Mutational analysis of a nanobody designed against ComFB

The target was the competence protein ComFB from Ferrimonas: MIADIRNYYEILLDQEVQDRQLHQAYSKEQLADLYCLTLNQLPCRYFRHQVDLSAYASTDELIAMQKNVEQAIERAQGYIEKHPRTD

The starting nanobody, numbered sequentially and not by an antibody scheme, was: QVQLVESGGGLVQPGGSLRLSCAASGRGASRYSTMKMAWFRQAPGQGLEAVATISGVSGGTYYADSVKGRFTISRDNSKNTLYLQMNSLRAEDTAVYYCAAKDFVYSIFGYWGQGTLVTVSS

Folding the sequences together gives this model.
């Protein structure tokens, strides 16, 4: 069993959720939907959690990943807002 | 490292407007265009509140519900300057306003200005 690996897109998504204060805007269930909808638009990009990300990726790759996360979360937010849960 | 200096605070009547500025300088300011920038505020006796953020990589903007429709965050990368246009000001907007920045790969805002006081009073 491999330990201490992470999909870096999950880390970036956590940061966006925090920076956009989405825990205040969405219920726990809506946040779970947001995570699934966002991550399913993104490729997997696994890194060893304890290793500096700069050892795995260029600055240009990191910028591209951040843009991809921002576009994906905005599409997911749009979907959630057009299809509100009824409970 | 990046240094942030706010300006534009002052006394204003309810319903009035102010424009805050935040100039970025120092070593590392060349990375300004990719940094996430934000305005935070702290009212007397209260905790720090995130007011508005702007992404460096996309230009997307996000606002606290308490200021949506009244405040506008913007940036001018050619001047390394962040702005906050505050319209329709209310007494509850009285606070010290802080400019903050982070590189998009870090989880926290690591660069902070000294703050500028905004007082909304009759």
């Amino acid at each position: 069993m491999i330990a201490d690996i992470r999909n870096y897109y999950e880390i970036l998504l956590d940061q966006e959720v925090q920076d956009r204060q989405l825990h205040q805007a969405y219920s726990k269930e809506q946040l779970a939907d947001l995570y699934c909808l966002t991550l399913n638009q993104l490729p997997c990009r696994y890194f060893r959690h304890q290793v500096d990300l700069s050892a795995y990726a260029s600055t240009d790759e990191l910028i591209a990943m951040q843009k991809n996360v921002e576009q994906a979360i905005e599409r997911a937010q749009g979907y959630i807002e057009k299809h509100p849960r009824t409970d | 490292q990046v240094q942030l200096v706010e300006s534009g605070g002052g006394l204003v009547q309810p319903g009035g407007s102010l424009r805050l500025s935040c100039a970025a300088s120092g070593r590392g300011a060349s990375r300004y265009s990719t940094m996430k920038m934000a305005w935070f505020r702290q009212a007397p006796g209260q905790g720090l509140e995130a007011v508005a953020t702007i992404s460096g990589v996309s230009g997307g903007t996000y606002y606290a519900d308490s200021v949506k429709g009244r405040f506008t965050i913007s940036r001018d990368n050619s001047k390394n300057t962040l702005y906050l246009q505050m319209n329709s000001l209310r007494a509850e907007d009285t606070a010290v306003y802080y400019c903050a920045a982070k590189d998009f790969v870090y989880s926290i805002f690591g660069y902070w200005g000294q703050g500028t006081l905004v007082t909304v009073s009759s």

All structures and binding outcomes described here were computed, and none was tested by experiment.

The first step combined K36F, Y106F and S107L. Lys36, in the nanobody's CDR1, had formed salt bridges with the target's Glu16 and Asp19, while Tyr106 and Ser107 in CDR3 grazed target Gln15. The main finding was that these mutations greatly weakened the predicted interaction. The variant could not be placed reliably on ComFB, plausibly because phenylalanine offered the two carboxylates no positive charge. The starting design remained the template for further mutation.

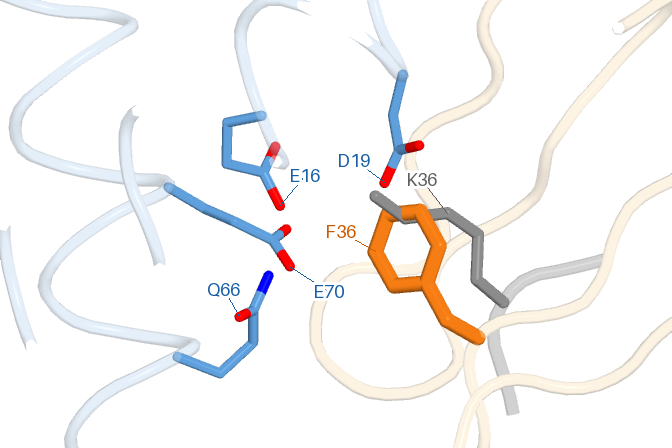
K36F is shown with target Glu16, Asp19, Gln66 and Glu70, with the old side chain in gray, the new one in orange and target residues in blue. In every panel, a dashed line is a polar contact in that particular model; the text goes by what most predictions agree on, which may be fewer bonds.

The second step introduced Y62K, Y106L and S107D. Tyr62 in CDR2 had rested against target Arg20 and hydrogen-bonded to both it and Glu74, whereas the other two residues only brushed target Gln15. As a result of these mutations, predicted affinity fell sharply. No dependable binding mode emerged. A lysine beside the target's arginine may have been repelled, although its effect was not isolated.

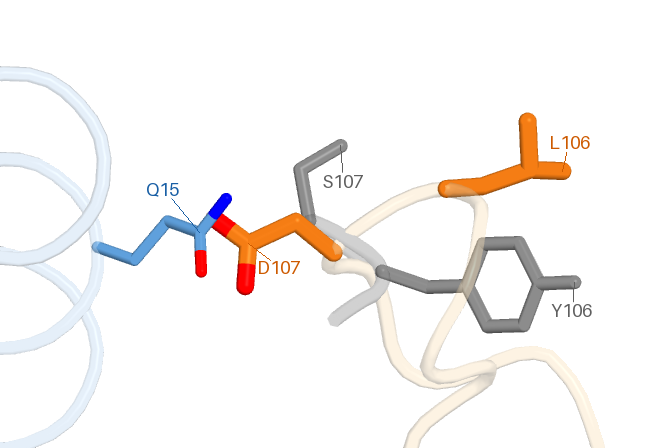
Y106L and S107D are shown near target Gln15, with the variant superimposed on the template's pose.

The third step, Y62D, changed only the tyrosine that linked target Arg20 and Glu74. In summary, predicted binding moved downward. The modelled placement was uncertain, but aspartate was probably too short to replace the ring's packing, and it brought negative charge toward the target's Glu70 and Glu74.

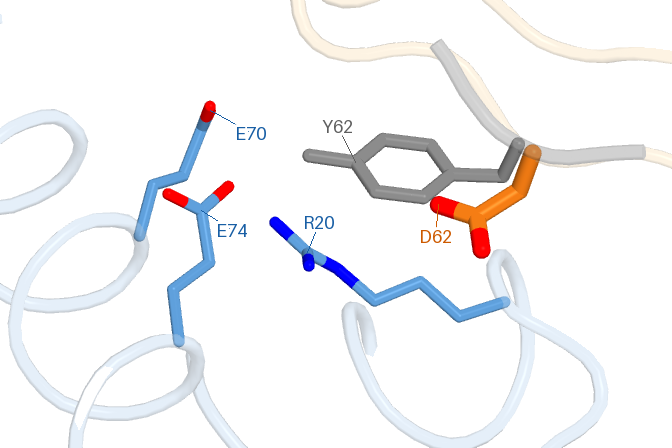
Y62D is shown with target Arg20, Glu70 and Glu74.

The fourth step was F104L in CDR3, where Phe104 had lain against Leu62, Ile63 and Gln66 on a target helix. The essential point was that this mutation strengthened the modelled interaction, and the variant became the template. Leu104 touched the same residues, which suggested that a smaller, branched side chain fitted this largely nonpolar patch more comfortably than a rigid ring.

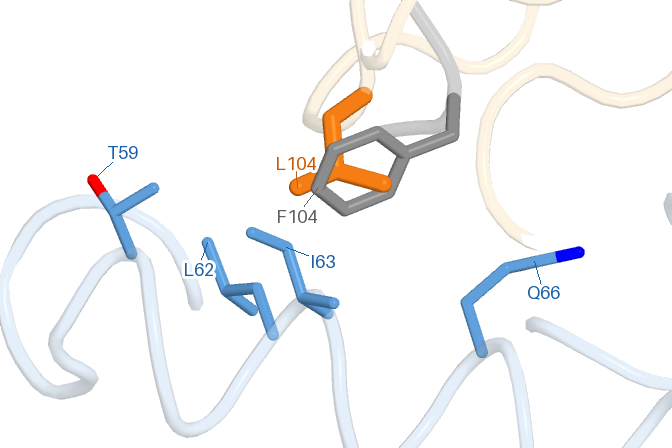
F104L is shown with target Thr59, Leu62, Ile63 and Gln66.

The fifth step combined G60S, V105G and S107A. Gly60 in CDR2 had lacked a stable partner, Val105 had leaned on target Leu62, and Ser107 had settled against target Gln15 after F104L. With these mutations, predicted affinity increased, and all three were carried forward. Ser60 gained a hydrogen bond to target Glu74, while Gly105 and Ala107 only skimmed target Tyr8 and Gln15, respectively. The new bond may have outweighed the lost packing, or glycine may have relaxed the loop.

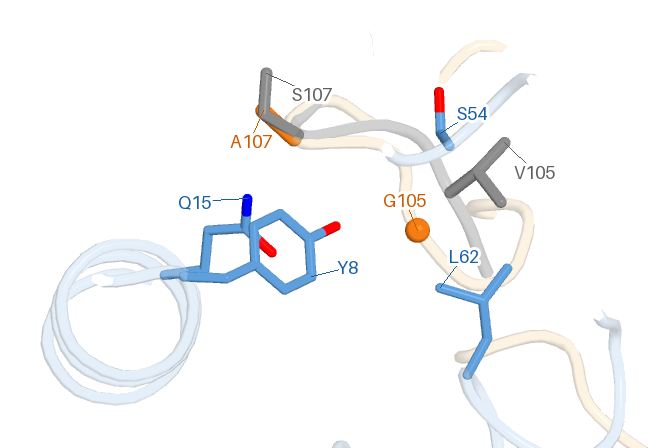
V105G and S107A are shown with target Tyr8, Gln15, Ser54 and Leu62.

The sixth step introduced V57Y, S60G and Y106P. Val57 in CDR2 had packed against target Gln66 and Lys67, Ser60 had bonded to target Glu74, and Tyr106 had just reached target Gln15. On balance, expected binding declined, and the template was kept. Tyr57 lay on target Ile63 instead, and new contacts included Pro106 with target Tyr8 and Ile11, and nanobody Ala50 with target Gln21. However, the Ser60 bond disappeared, as did the packing of nanobody Thr34 and Lys36 on target Ile63 and Asp19, and the bond from Tyr62 to target Arg20. The nanobody appeared to have shifted, exchanging central contacts for less useful ones.

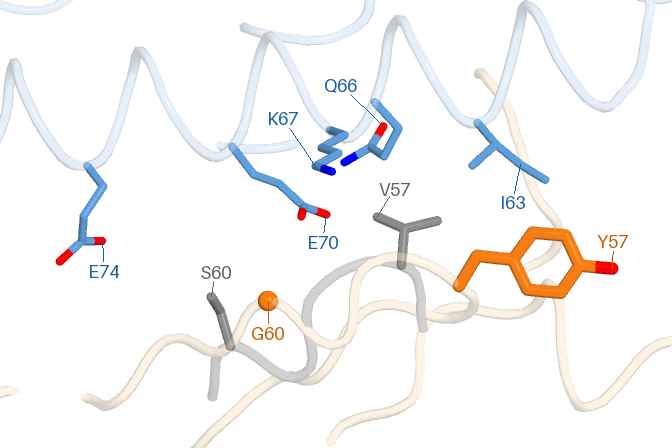
V57Y and S60G are shown with target Ile63, Gln66, Lys67, Glu70 and Glu74.

The seventh step comprised K36R, K102N and L104K. Both nanobody lysines had paired with target Asp19, Lys36 also with target Glu16, and Leu104 had covered the target's Leu62 and Ile63. What mattered was that the predicted interaction became much weaker. No credible complex was obtained. Removing a salt bridge and placing a charge on a nonpolar patch were both likely costs, and arginine may not have reproduced lysine's geometry.

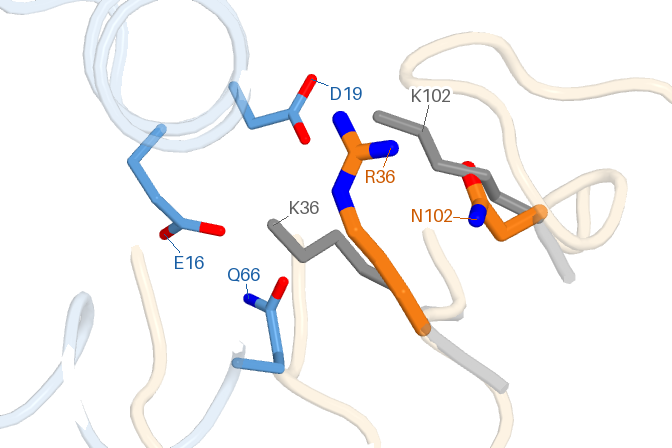
K36R and K102N are shown with target Glu16, Asp19 and Gln66, with the variant overlaid on the template's pose.

The eighth step made T34L, S55R and V57D. Thr34 had contacted target Ile63, Ser55 had hydrogen-bonded to target Glu70, and Val57 had lain along target Gln66 and Lys67. In consequence, computed affinity dropped steeply. The nanobody had no well-defined position, perhaps because leucine and arginine crowded sites suited to small residues while aspartate removed nonpolar packing.

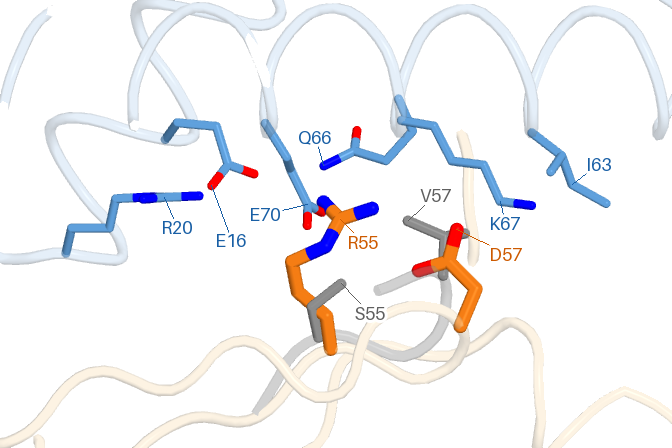
S55R and V57D are shown on the template's pose, among target residues including Gln66, Lys67 and Glu70.

The ninth step combined T34D, K36A and T53N. Thr34 had sat against target Ile63, Lys36 had bridged target Glu16 and Asp19, and Thr53 had lightly met that aspartate. The overall direction of predicted binding was strongly downward. Asp34 made only glancing contacts, Ala36 made no stable ones, and Ser60 lost target Glu74. Asn53 packed against target Asp19 and the Gly105 backbone bonded to target Tyr8, but these gains apparently could not offset the lost salt bridges and an added acid beside a nonpolar surface.

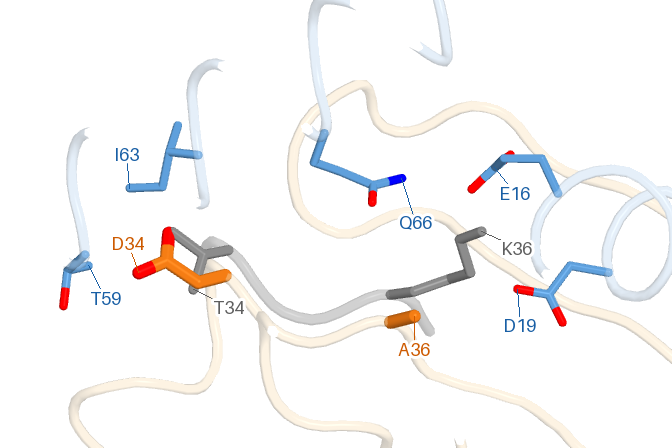
K36A and T34D are shown with target Glu16, Asp19, Thr59, Ile63 and Gln66.

The tenth step was S58H, at a CDR2 serine that had hydrogen-bonded to target Glu70. The point to note was that it left the predicted interaction about the same, so the template did not change. His58 lay against target Glu70 and Gln71 and bonded to target Glu74. These contacts seemed roughly to repay the loss of the serine's bond.

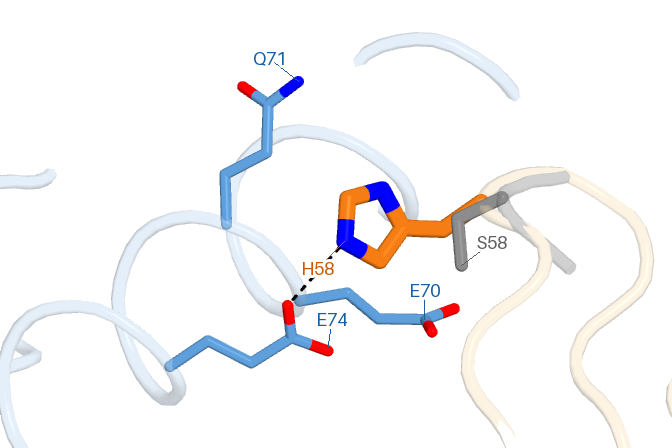
S58H is shown with target Glu70, Gln71 and Glu74.

The eleventh step introduced V57Q, S58R and G105Y. Val57 had packed against target Gln66 and Lys67, Ser58 had bonded to target Glu70, and Gly105 had scarcely reached target Tyr8. As a result, expected affinity decreased greatly. No reliable arrangement was found. Since every replacement was larger, crowding was a reasonable but unconfirmed explanation.

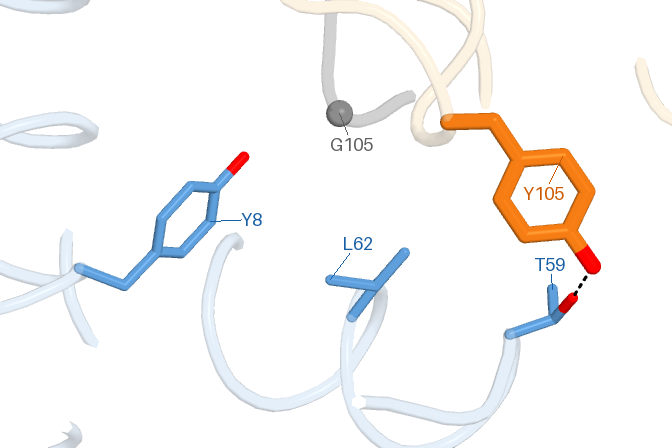
G105Y is shown with target Tyr8, Thr59 and Leu62.

The twelfth step comprised V57L, S60A and Y106L, altering the valine on target Gln66 and Lys67, the serine bonded to target Glu74 and the tyrosine near target Gln15. Taken together, they moved predicted binding downward. Leu57 kept the valine's partners and added target Ile63, Leu106 remained marginal, and Ala60 lost the hydrogen bond. As in the sixth step, removal of the Ser60 hydroxyl accompanied a decline, suggesting that it contributed.

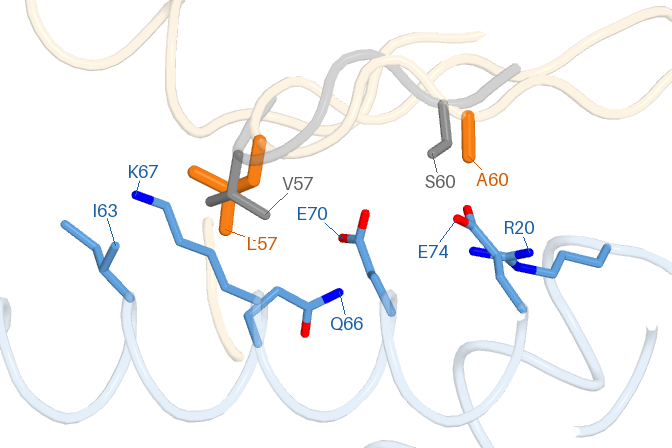
V57L and S60A are shown with target residues including Ile63, Gln66, Lys67 and Glu74.

The thirteenth step, Y62E, returned to the tyrosine that bonded to target Arg20 and Glu74. The central observation was a weaker modelled interaction. Glu62 still rested on target Arg20 but made neither hydrogen bond and formed no salt bridge. As with aspartate, the target's nearby glutamates may have offset any attraction to the arginine.

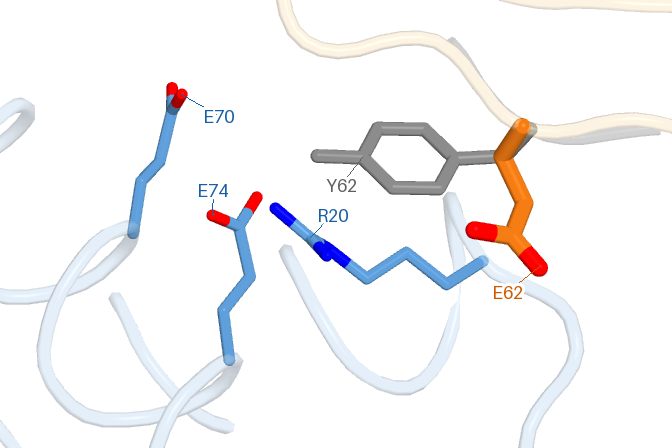
Y62E is shown with target Arg20, Glu70 and Glu74.

The fourteenth step combined S58H, D103Q and I108T. Ser58 had bonded to target Glu70, while Asp103 and Ile108 in CDR3 had no persistent target contacts. Following these mutations, predicted affinity rose, and the variant became the template. His58 again lay on target Glu70 and Gln71 and bonded to Glu74, which no longer bonded to nanobody Tyr62. Gln103 and Thr108 found no stable partners. Because S58H alone had been neutral, the contacts did not explain the gain. A change in loop conformation, or less negative charge facing an acidic site, may have helped.

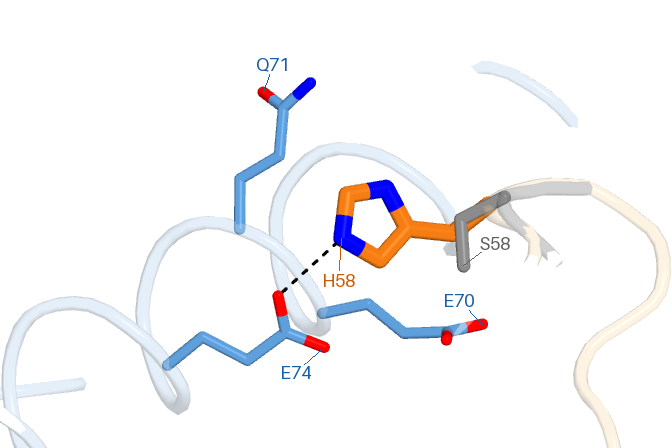
S58H is shown beside target Glu70, Gln71 and Glu74.

The fifteenth step, L104F, restored the original residue where leucine had packed against target Leu62, Ile63 and Gln66. In short, computed binding went sharply downward. The complex could no longer be modelled with confidence. This agreed in direction with the fourth step, but the starting design had accommodated phenylalanine, so the intervening mutations may have left less room for it.

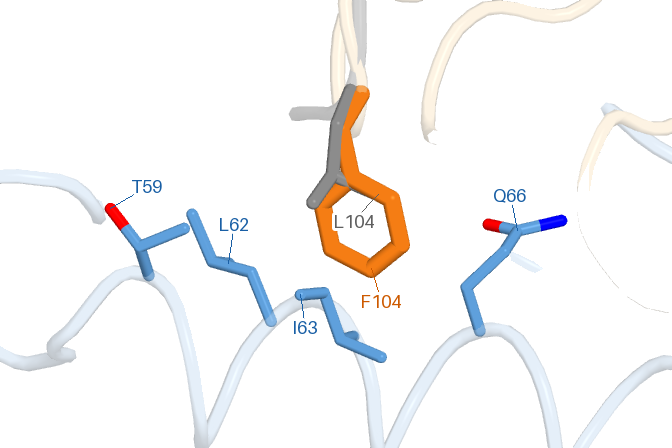
L104F is shown with target Thr59, Leu62, Ile63 and Gln66, with the variant superimposed on the template's pose.

The sixteenth step made K36H, Y62E and L104N. The original residues had engaged, respectively, the target's Glu16 and Asp19, its Arg20, and its patch around Ile63. The key result was a far weaker predicted interaction. No convincing binding mode remained, probably because a mostly uncharged histidine, an acid and a small amide compromised all three sites at once.

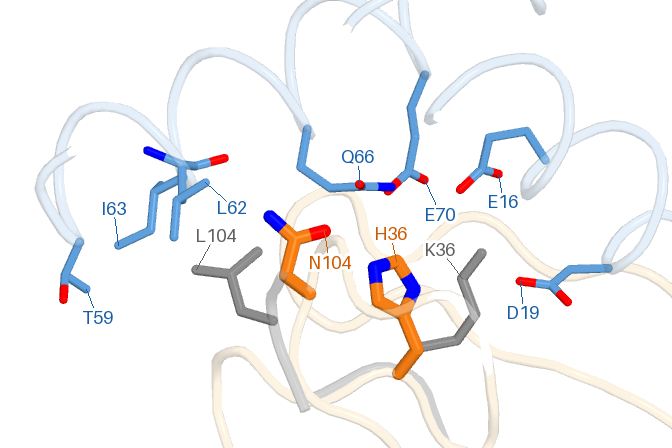
L104N and K36H are shown on the template's pose, among target residues including Glu16, Asp19, Leu62 and Ile63.

The seventeenth step was L104Q alone, replacing the leucine that lay on target Leu62, Ile63 and Gln66. As a result of this mutation, predicted affinity fell markedly. The variant's position was unresolved. Glutamine is close to leucine in size, so its polar amide was the likely mismatch.

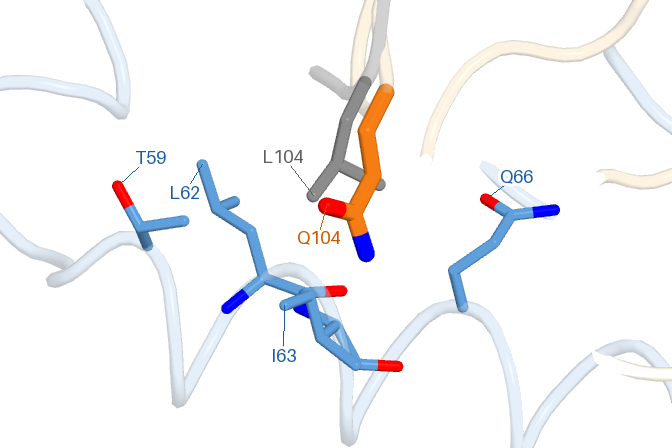
L104Q is shown with target Thr59, Leu62, Ile63 and Gln66.

The best design was therefore that of the fourteenth step, carrying S58H, G60S, D103Q, F104L, V105G, S107A and I108T. It was predicted to bind far better than the starting nanobody, although confidence in its interface was only moderate. Its sequence was: QVQLVESGGGLVQPGGSLRLSCAASGRGASRYSTMKMAWFRQAPGQGLEAVATISGVHGSTYYADSVKGRFTISRDNSKNTLYLQMNSLRAEDTAVYYCAAKQLGYATFGYWGQGTLVTVSS

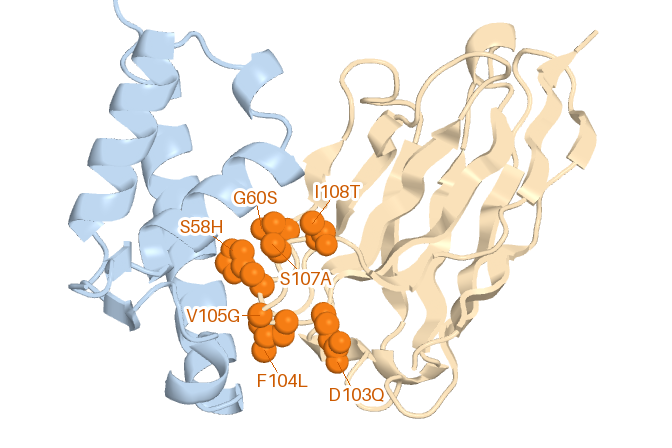
The final complex is shown with ComFB in pale blue, the nanobody in pale orange and the side chains that differ from the start as orange spheres.

Overall, the predictions favored a binder that met the target's helices with both charge pairing and compact nonpolar packing. The clearest preferences, supported by single mutations, were leucine at position 104 against target Leu62, Ile63 and Gln66, and tyrosine at position 62 against target Arg20. Combined mutations suggested keeping Lys36 and Lys102 opposite the target's Glu16 and Asp19 patch, and the small Thr34 and Val57 along the helix bearing target Ile63. The target's Glu70 and Glu74 were served by hydrogen-bond donors in CDR2, namely Ser55, His58 and Ser60, although serine did about as well at position 58 when compared directly.

The predictions disfavored phenylalanine or polar residues at binder position 104 and acids at position 62. Less certainly, they also weighed against replacing either lysine, removing the Ser60 hydroxyl, or introducing bulky or charged side chains at positions 34, 55 and 57.